# Fitting a minibinder to an aromatic surface with charged edges

How can a small helical protein cover tryptophan and tyrosine rings while also accommodating the arginines and lysines around them? Rings call for close nonpolar packing, whereas charges need water or polar partners. This is the problem posed by a site on the reverse transcriptase zinc-binding domain-containing protein of Fagus sylvatica.

Target sequence, possibly one domain of the protein: MEDRNHLFFKCSFSSRIWKYIMGLCLASSVPDNWDLLLEWGIKNLKGRSFRATLCKIAWWATVYHLWQQRNARLHAGEMKLEENIIKAIRRDVRAKMEAVKAPASILHQTLCNNWNILLCTF

Starting binder, 66 residues: MPTPEEKFDRLFDLALENPELFVAVMEVLARRMASPKPDGTPEDIPQEIMRALAEYLREIEEEDDQ

The binder meets the site with three helices and a loop. Each round makes replacements in the template, meaning the best binder so far. All structures and effects on binding here are computed predictions, presumably reasonable but not measured.

## Round 1

How does a variant with p.Phe22Leu, p.Ala30Met and p.Gly40Asp bind compared with the template?

Result: It is predicted to bind more weakly. In the template's second helix, Phe22 lies against target Lys56 and Trp59, and Ala30 against target Arg4 and Trp34. The backbone of loop residue Gly40 hydrogen-bonds to target His75. The variant cannot be placed reliably, so the cause is unresolved.

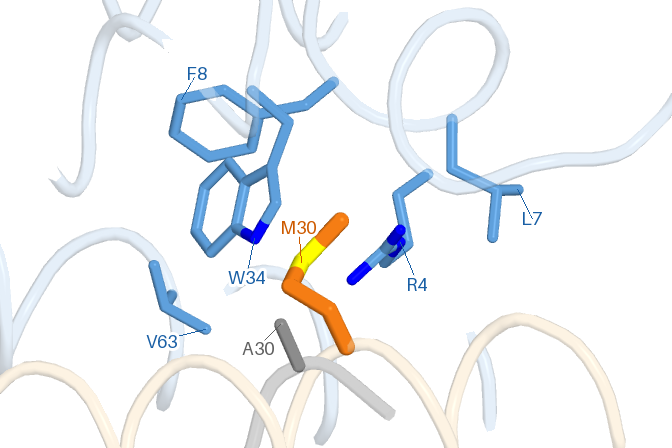
Replacement p.Ala30Met with target Arg4, Phe8 and Trp34; the old side chain is gray, the new one orange and target residues blue. The close-ups each come from a single predicted structure, whose polar contacts are dashed; some don't hold up in repeat predictions, and the text doesn't count them.

## Round 2

Would p.Glu27Ile with p.Ile45Thr be a gain or a loss for binding?

Result: A predicted loss. Binder Glu27 forms a salt bridge with target Arg4 and a hydrogen bond with target Trp34, neither possible for an isoleucine side chain. In the binder's third helix, Ile45 covers target Tyr64 and Trp67, where threonine offers less nonpolar surface. Either change could matter, but the variant's geometry is uncertain.

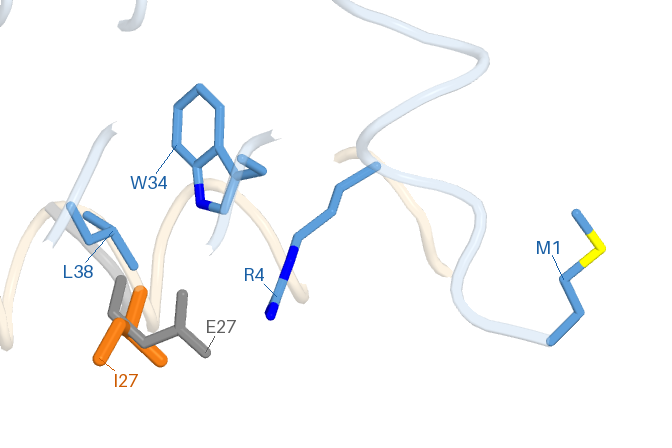
Replacement p.Glu27Ile with target Arg4, Trp34 and Leu38.

## Round 3

Assume p.Phe8Leu, p.Leu29Met and p.Gly40Asp are introduced. Is binding predicted to drop?

Result: No, it is predicted to rise, and all three enter the template. Binder Leu8 keeps the first helix's contact with target Trp60. Where binder Leu29 meets only that ring, the longer, flexible methionine also reaches target Val63 and Trp67. Binder Asp40 only grazes target His75, and binder Glu43 loses its hydrogen bonds to target Trp67 and Asn71. Broader packing may outweigh these losses, though no replacement is isolated.

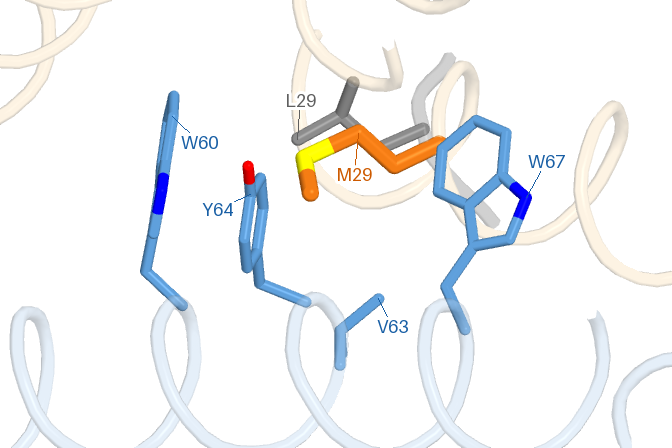
Replacement p.Leu29Met with target Trp60, Val63 and Trp67.

## Round 4

What is the net effect on binding of p.Arg31Ala, p.Arg32Tyr and p.Pro46Gly?

Result: A large predicted loss. Template Arg32 rests on target Trp67, while template Arg31 and Pro46 merely brush target Arg4 and Tyr64, respectively. Losing an arginine against a ring, or loosening a helix with glycine, might be costly, but no dependable structure emerges to check this.

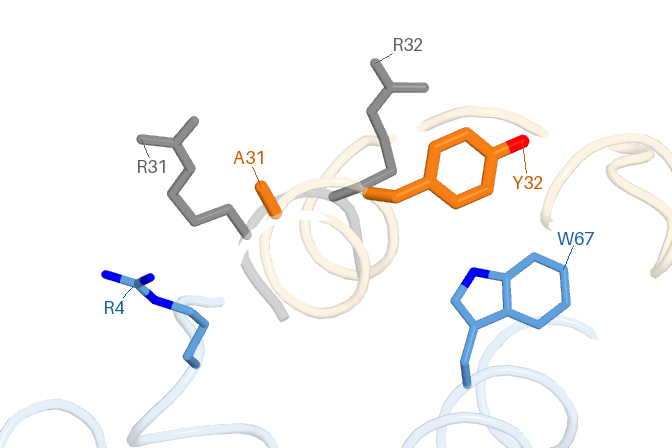
Replacements p.Arg32Tyr and p.Arg31Ala with target Arg4 and Trp67.

## Round 5

How does a variant with p.Met26Ser, p.Pro42Leu and p.Glu61Ala compare with the template?

Result: It is expected to bind far more weakly. Binder Met26 lies across target Trp59 and Trp60, binder Pro42 meets target Asn71 and His75, and binder Glu61 has no consistent partner. Small, polar serine would plausibly leave the tryptophans uncovered, although the variant's position is unclear and the blame cannot be divided.

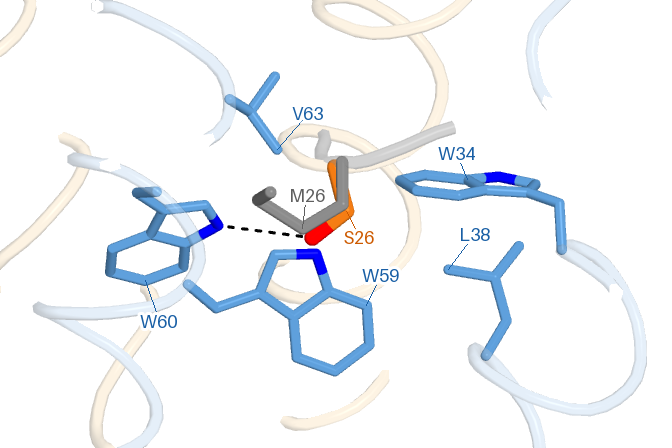
Replacement p.Met26Ser with target Trp34, Trp59 and Trp60.

## Round 6

Would p.Asp13Gln, p.Phe22Val and p.Met29Val together be a gain or a loss?

Result: A large computed loss. Template Asp13 hardly reaches target Lys96, but template Phe22 and Met29 cover a stretch including target Trp59, Trp60 and Trp67. Valine is shorter and less suited to helices than either. That is a possible cause, with no trustworthy model of the variant to support it.

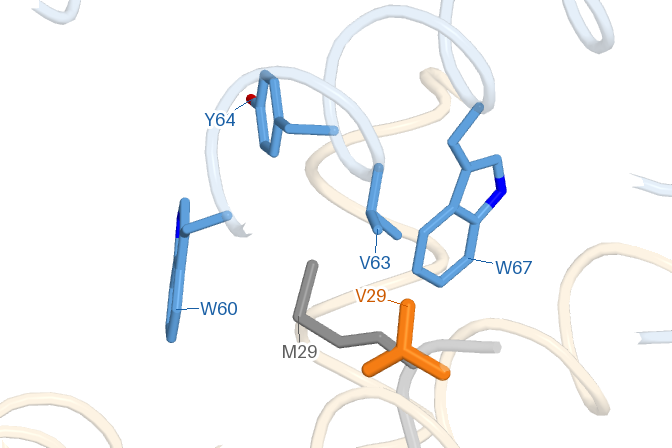
Replacement p.Met29Val, laid onto the template's pose, with target Trp60, Val63 and Trp67.

## Round 7

Assume p.Asp9Ile, p.Ala30Trp and p.Lys37Thr are introduced. Is binding predicted to drop?

Result: Yes, it is predicted to drop sharply. Binder Asp9 and Lys37 make little or no contact, whereas binder Ala30 sits against target Arg4 and Trp34. A rigid indole may be too bulky there, though the variant finds no convincing fit to inspect.

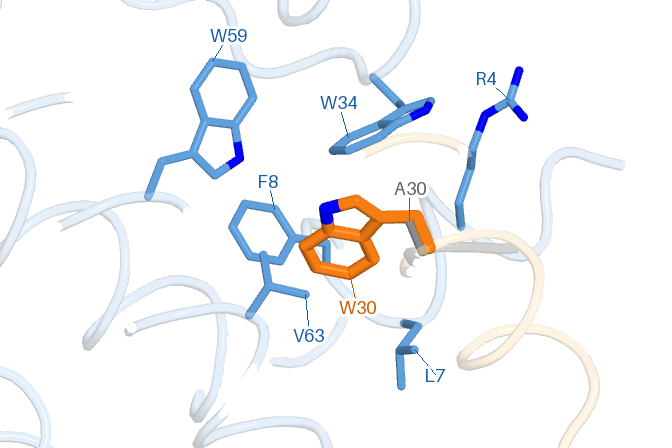
Replacement p.Ala30Trp with target Arg4, Phe8 and Trp34.

## Round 8

What is the net effect of p.Phe12Ser alone?

Result: A large net loss in predicted binding. In the binder's first helix, Phe12 touches target Ile57 and Trp60. Serine retains only the tryptophan, which binder Met29 stops touching. New contacts, including a salt bridge from binder Asp9 to target Lys96, do not compensate. Serine is probably too short to cover this patch.

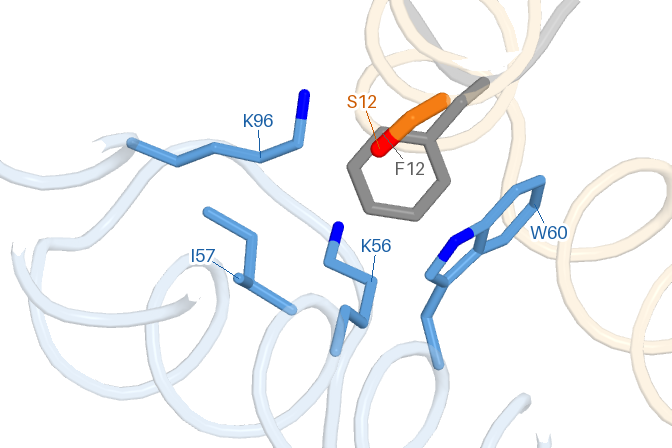
Replacement p.Phe12Ser with target Ile57, Trp60 and Lys96.

## Round 9

How does the p.Phe12Arg variant bind compared with the template?

Result: It is predicted to bind more tightly and becomes the template. Like serine, binder Arg12 keeps target Trp60 and loses target Ile57, and it also sits near the like charge of target Lys96. However, binder Asp13 now pairs with that lysine, and binder Leu11 and Phe22 reach target Trp60 as binder Met29 leaves it. Arginine's long chain and flat charged tip may cover an indole in a way serine cannot.

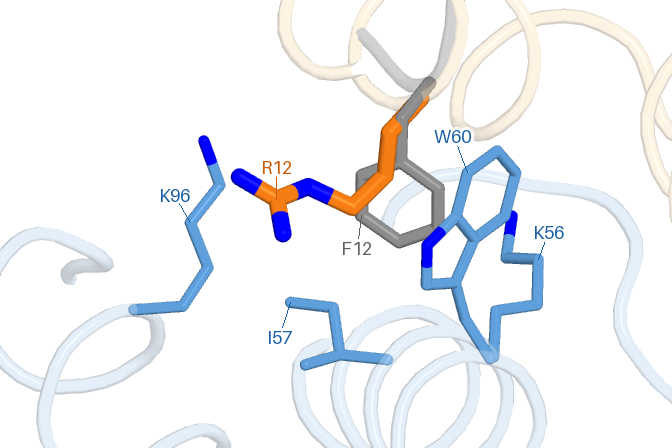
Replacement p.Phe12Arg with target Ile57, Trp60 and Lys96.

## Round 10

Would p.Pro42Leu, p.Ile45Leu and p.Glu48Leu together be a gain or a loss?

Result: A large predicted loss. Template Pro42 hydrogen-bonds through its backbone to target Asn71, and template Glu48 bonds to target Trp67 and Asn71. Neither leucine replacing them holds a contact. Binder position 45 keeps target Trp67 but loses target Tyr64 and Gln68. This partly polar edge seems to need more than added hydrophobicity.

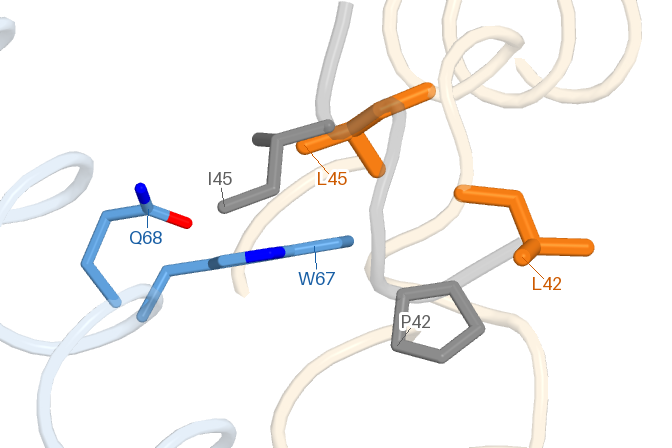
Replacements p.Ile45Leu and p.Pro42Leu, with the old binder laid onto the new pose, beside target Trp67 and Gln68.

## Round 11

Assume p.Phe22Leu and p.Ile49Gln are introduced. Is binding predicted to drop?

Result: Yes, a steep drop is predicted. Binder Phe22 contacts target Lys56, Trp59 and Trp60, while binder Ile49, in the third helix, lies against target Tyr64 and Trp67. Both replacements reduce nonpolar surface facing rings. The resulting complex is too uncertain to show which matters.

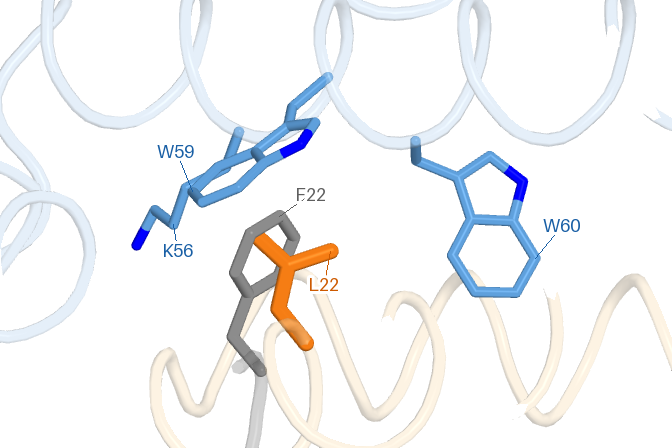
Replacement p.Phe22Leu with target Lys56, Trp59 and Trp60.

## Round 12

What is the net effect of p.Ala30Met with p.Ile45Leu?

Result: A net loss in modelled binding. Binder Met30 keeps target Trp34 and trades target Arg4 for target Leu37, Trp59 and Val63. Binder Leu45 again loses target Tyr64 and Gln68, and binder Glu27 loses its hydrogen bond to target Trp34. The extra packing apparently comes at too high a price elsewhere.

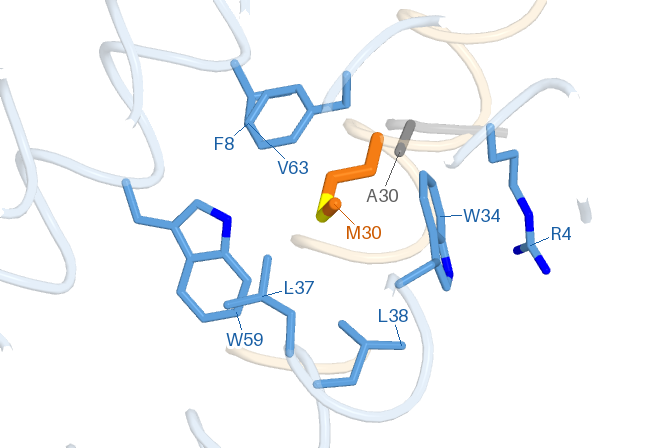
Replacement p.Ala30Met with target Trp34, Leu37, Trp59 and Val63.

## Round 13

How does the p.Ile49Gln variant bind compared with the template?

Result: It is predicted to bind far more weakly, with no well-defined arrangement on the target. A polar amide is presumably a poor substitute for isoleucine against target Tyr64 and Trp67. This replacement alone could account for round 11, which therefore says little about binder Leu22.

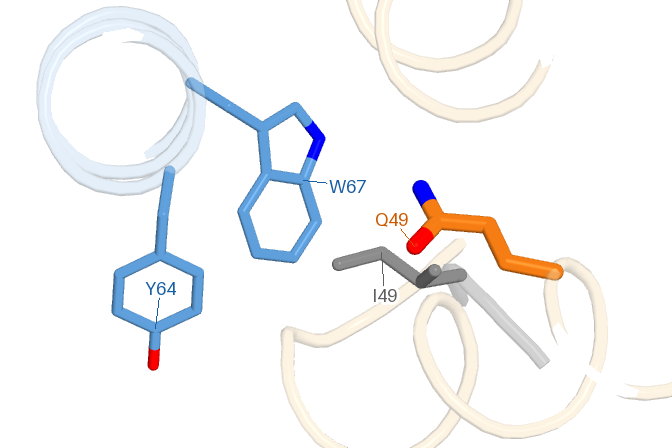
Replacement p.Ile49Gln with target Tyr64 and Trp67.

## Round 14

Would p.Arg12Asn, p.Glu17Asp and p.Ala34Glu together be a gain or a loss?

Result: A large computed loss. The direct contacts do not explain it: binder Asn12 still touches target Trp60, binder Asp17 keeps the salt bridge to target Arg48, and binder Glu34 adds one to target Arg4. However, Glu34 also puts an acid against target Asp3, and binder Glu27 loses its bond to target Trp34. A cost for shortening binder residue 12 would agree with round 8, but is not isolated here.

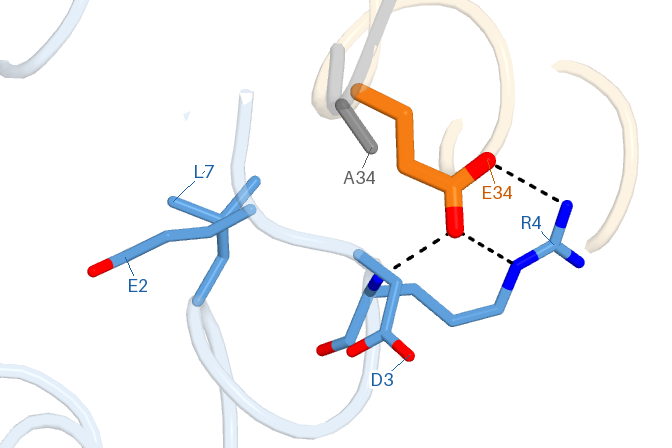
Replacement p.Ala34Glu with target Asp3 and Arg4.

## Round 15

Assume p.Phe22Leu and p.Glu27Asp are introduced. Is binding predicted to drop?

Result: No, it is predicted to rise, and both are carried forward. Binder Leu22 keeps target Lys56 while releasing target Trp59 and Trp60. The shorter binder Asp27 preserves the salt bridge to target Arg4 and the hydrogen bond to target Trp34. Binder Glu20, Val23 and Met26 gain contacts with target Ile42, Trp59 and Trp34, respectively. Together, the smaller side chains may let the second helix settle closer.

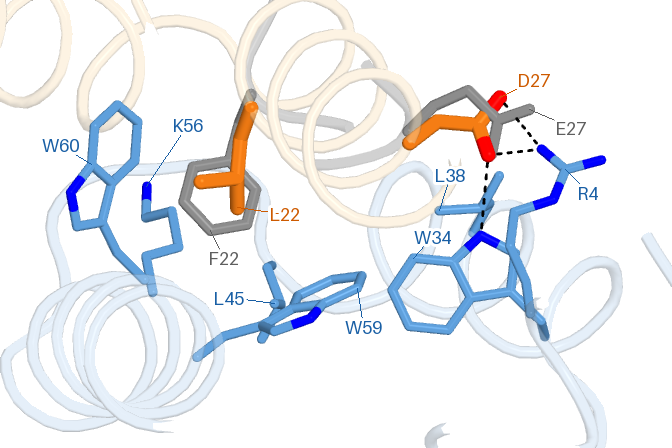
Replacements p.Glu27Asp and p.Phe22Leu with target Arg4, Trp34, Lys56 and Trp59.

## Round 16

What is the net effect of p.Leu8Lys, p.Leu16Phe and p.Pro19Glu?

Result: A large predicted loss. Binder Leu8 lies on target Trp60 and Tyr64, binder Leu16 on target Lys56 and Ile57, and binder Pro19 on target Lys46. New charge or bulk could disturb this packing, or the backbone hydrogen bond between binder Leu16 and target Lys56. Without a credible bound structure, these remain guesses.

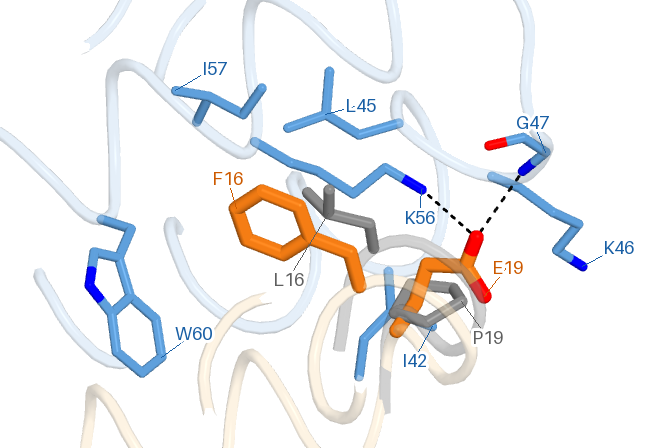
Replacements p.Pro19Glu and p.Leu16Phe with target Lys46, Lys56 and Ile57.

## Round 17

How does a variant with p.Val25Leu, p.Ala30Met and p.Ile45Leu compare with the template?

Result: It is predicted to bind more tightly, and all three are kept. Binder Leu25 stays on target Trp60. Binder Met30 retains target Arg4 and Trp34 while adding target Phe8 and Val63. Binder Leu45 holds target Tyr64 and Trp67, exchanging target Asn71 for Gln68. The last two replacements fare worse in round 12, so their fit seems to depend on context: binder Leu25, the inherited Leu22 and Asp27, or some combination.

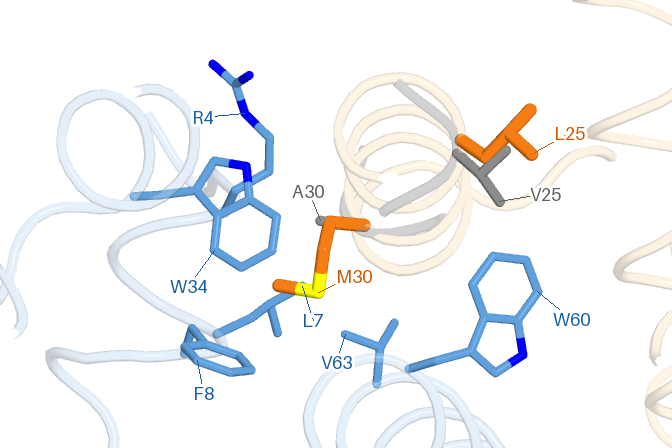
Replacements p.Ala30Met and p.Val25Leu with target Phe8, Trp34, Trp60 and Val63.

## What this target wants from a binder

The best design is that of round 17, predicted to bind far better than the start. It carries p.Phe8Leu, p.Phe12Arg, p.Phe22Leu, p.Val25Leu, p.Glu27Asp, p.Leu29Met, p.Ala30Met, p.Gly40Asp and p.Ile45Leu.

Final sequence: MPTPEEKLDRLRDLALENPELLVALMDVMMRRMASPKPDDTPEDLPQEIMRALAEYLREIEEEDDQ

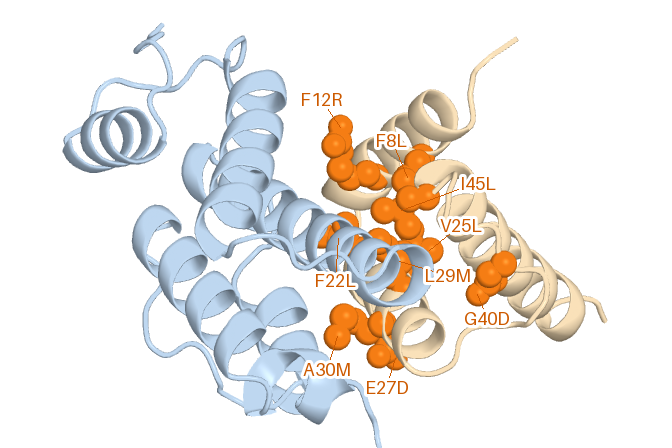
The final complex, with the target pale blue, the binder pale orange and side chains that differ from the start as orange spheres.

The predictions favor aliphatic and methionine side chains over the target's rings. Binder Leu8, Leu22, Leu25, Met26 and Met29 surround target Trp60, and binder Met30 meets target Phe8 and Trp34. Binder Met33, Leu45 and Ile49 gather on target Trp67, the last two also covering target Tyr64. Single replacements give the clearest evidence: binder position 49 favors nonpolar isoleucine over glutamine, and position 12 favors a large side chain, with arginine ahead of phenylalanine.

Around this core, the favored design has polar partners. Binder Asp13, Glu17 and Asp27 pair with target Lys96, Arg48 and Arg4, respectively, while binder Glu48 and the backbone of binder Pro42 hydrogen-bond to target Asn71.

The predictions argue most directly against serine at binder position 12 and glutamine at 49. Combined replacements also caution, less firmly, against shortening binder Met26 or Met29, placing tryptophan at 30, or exchanging the hydrogen-bonding residues at 27, 42 and 48 for leucine or isoleucine. Binder Leu22, Met30 and Leu45 each appear in both predicted gains and losses, so they are best judged together with the changes that accompany them.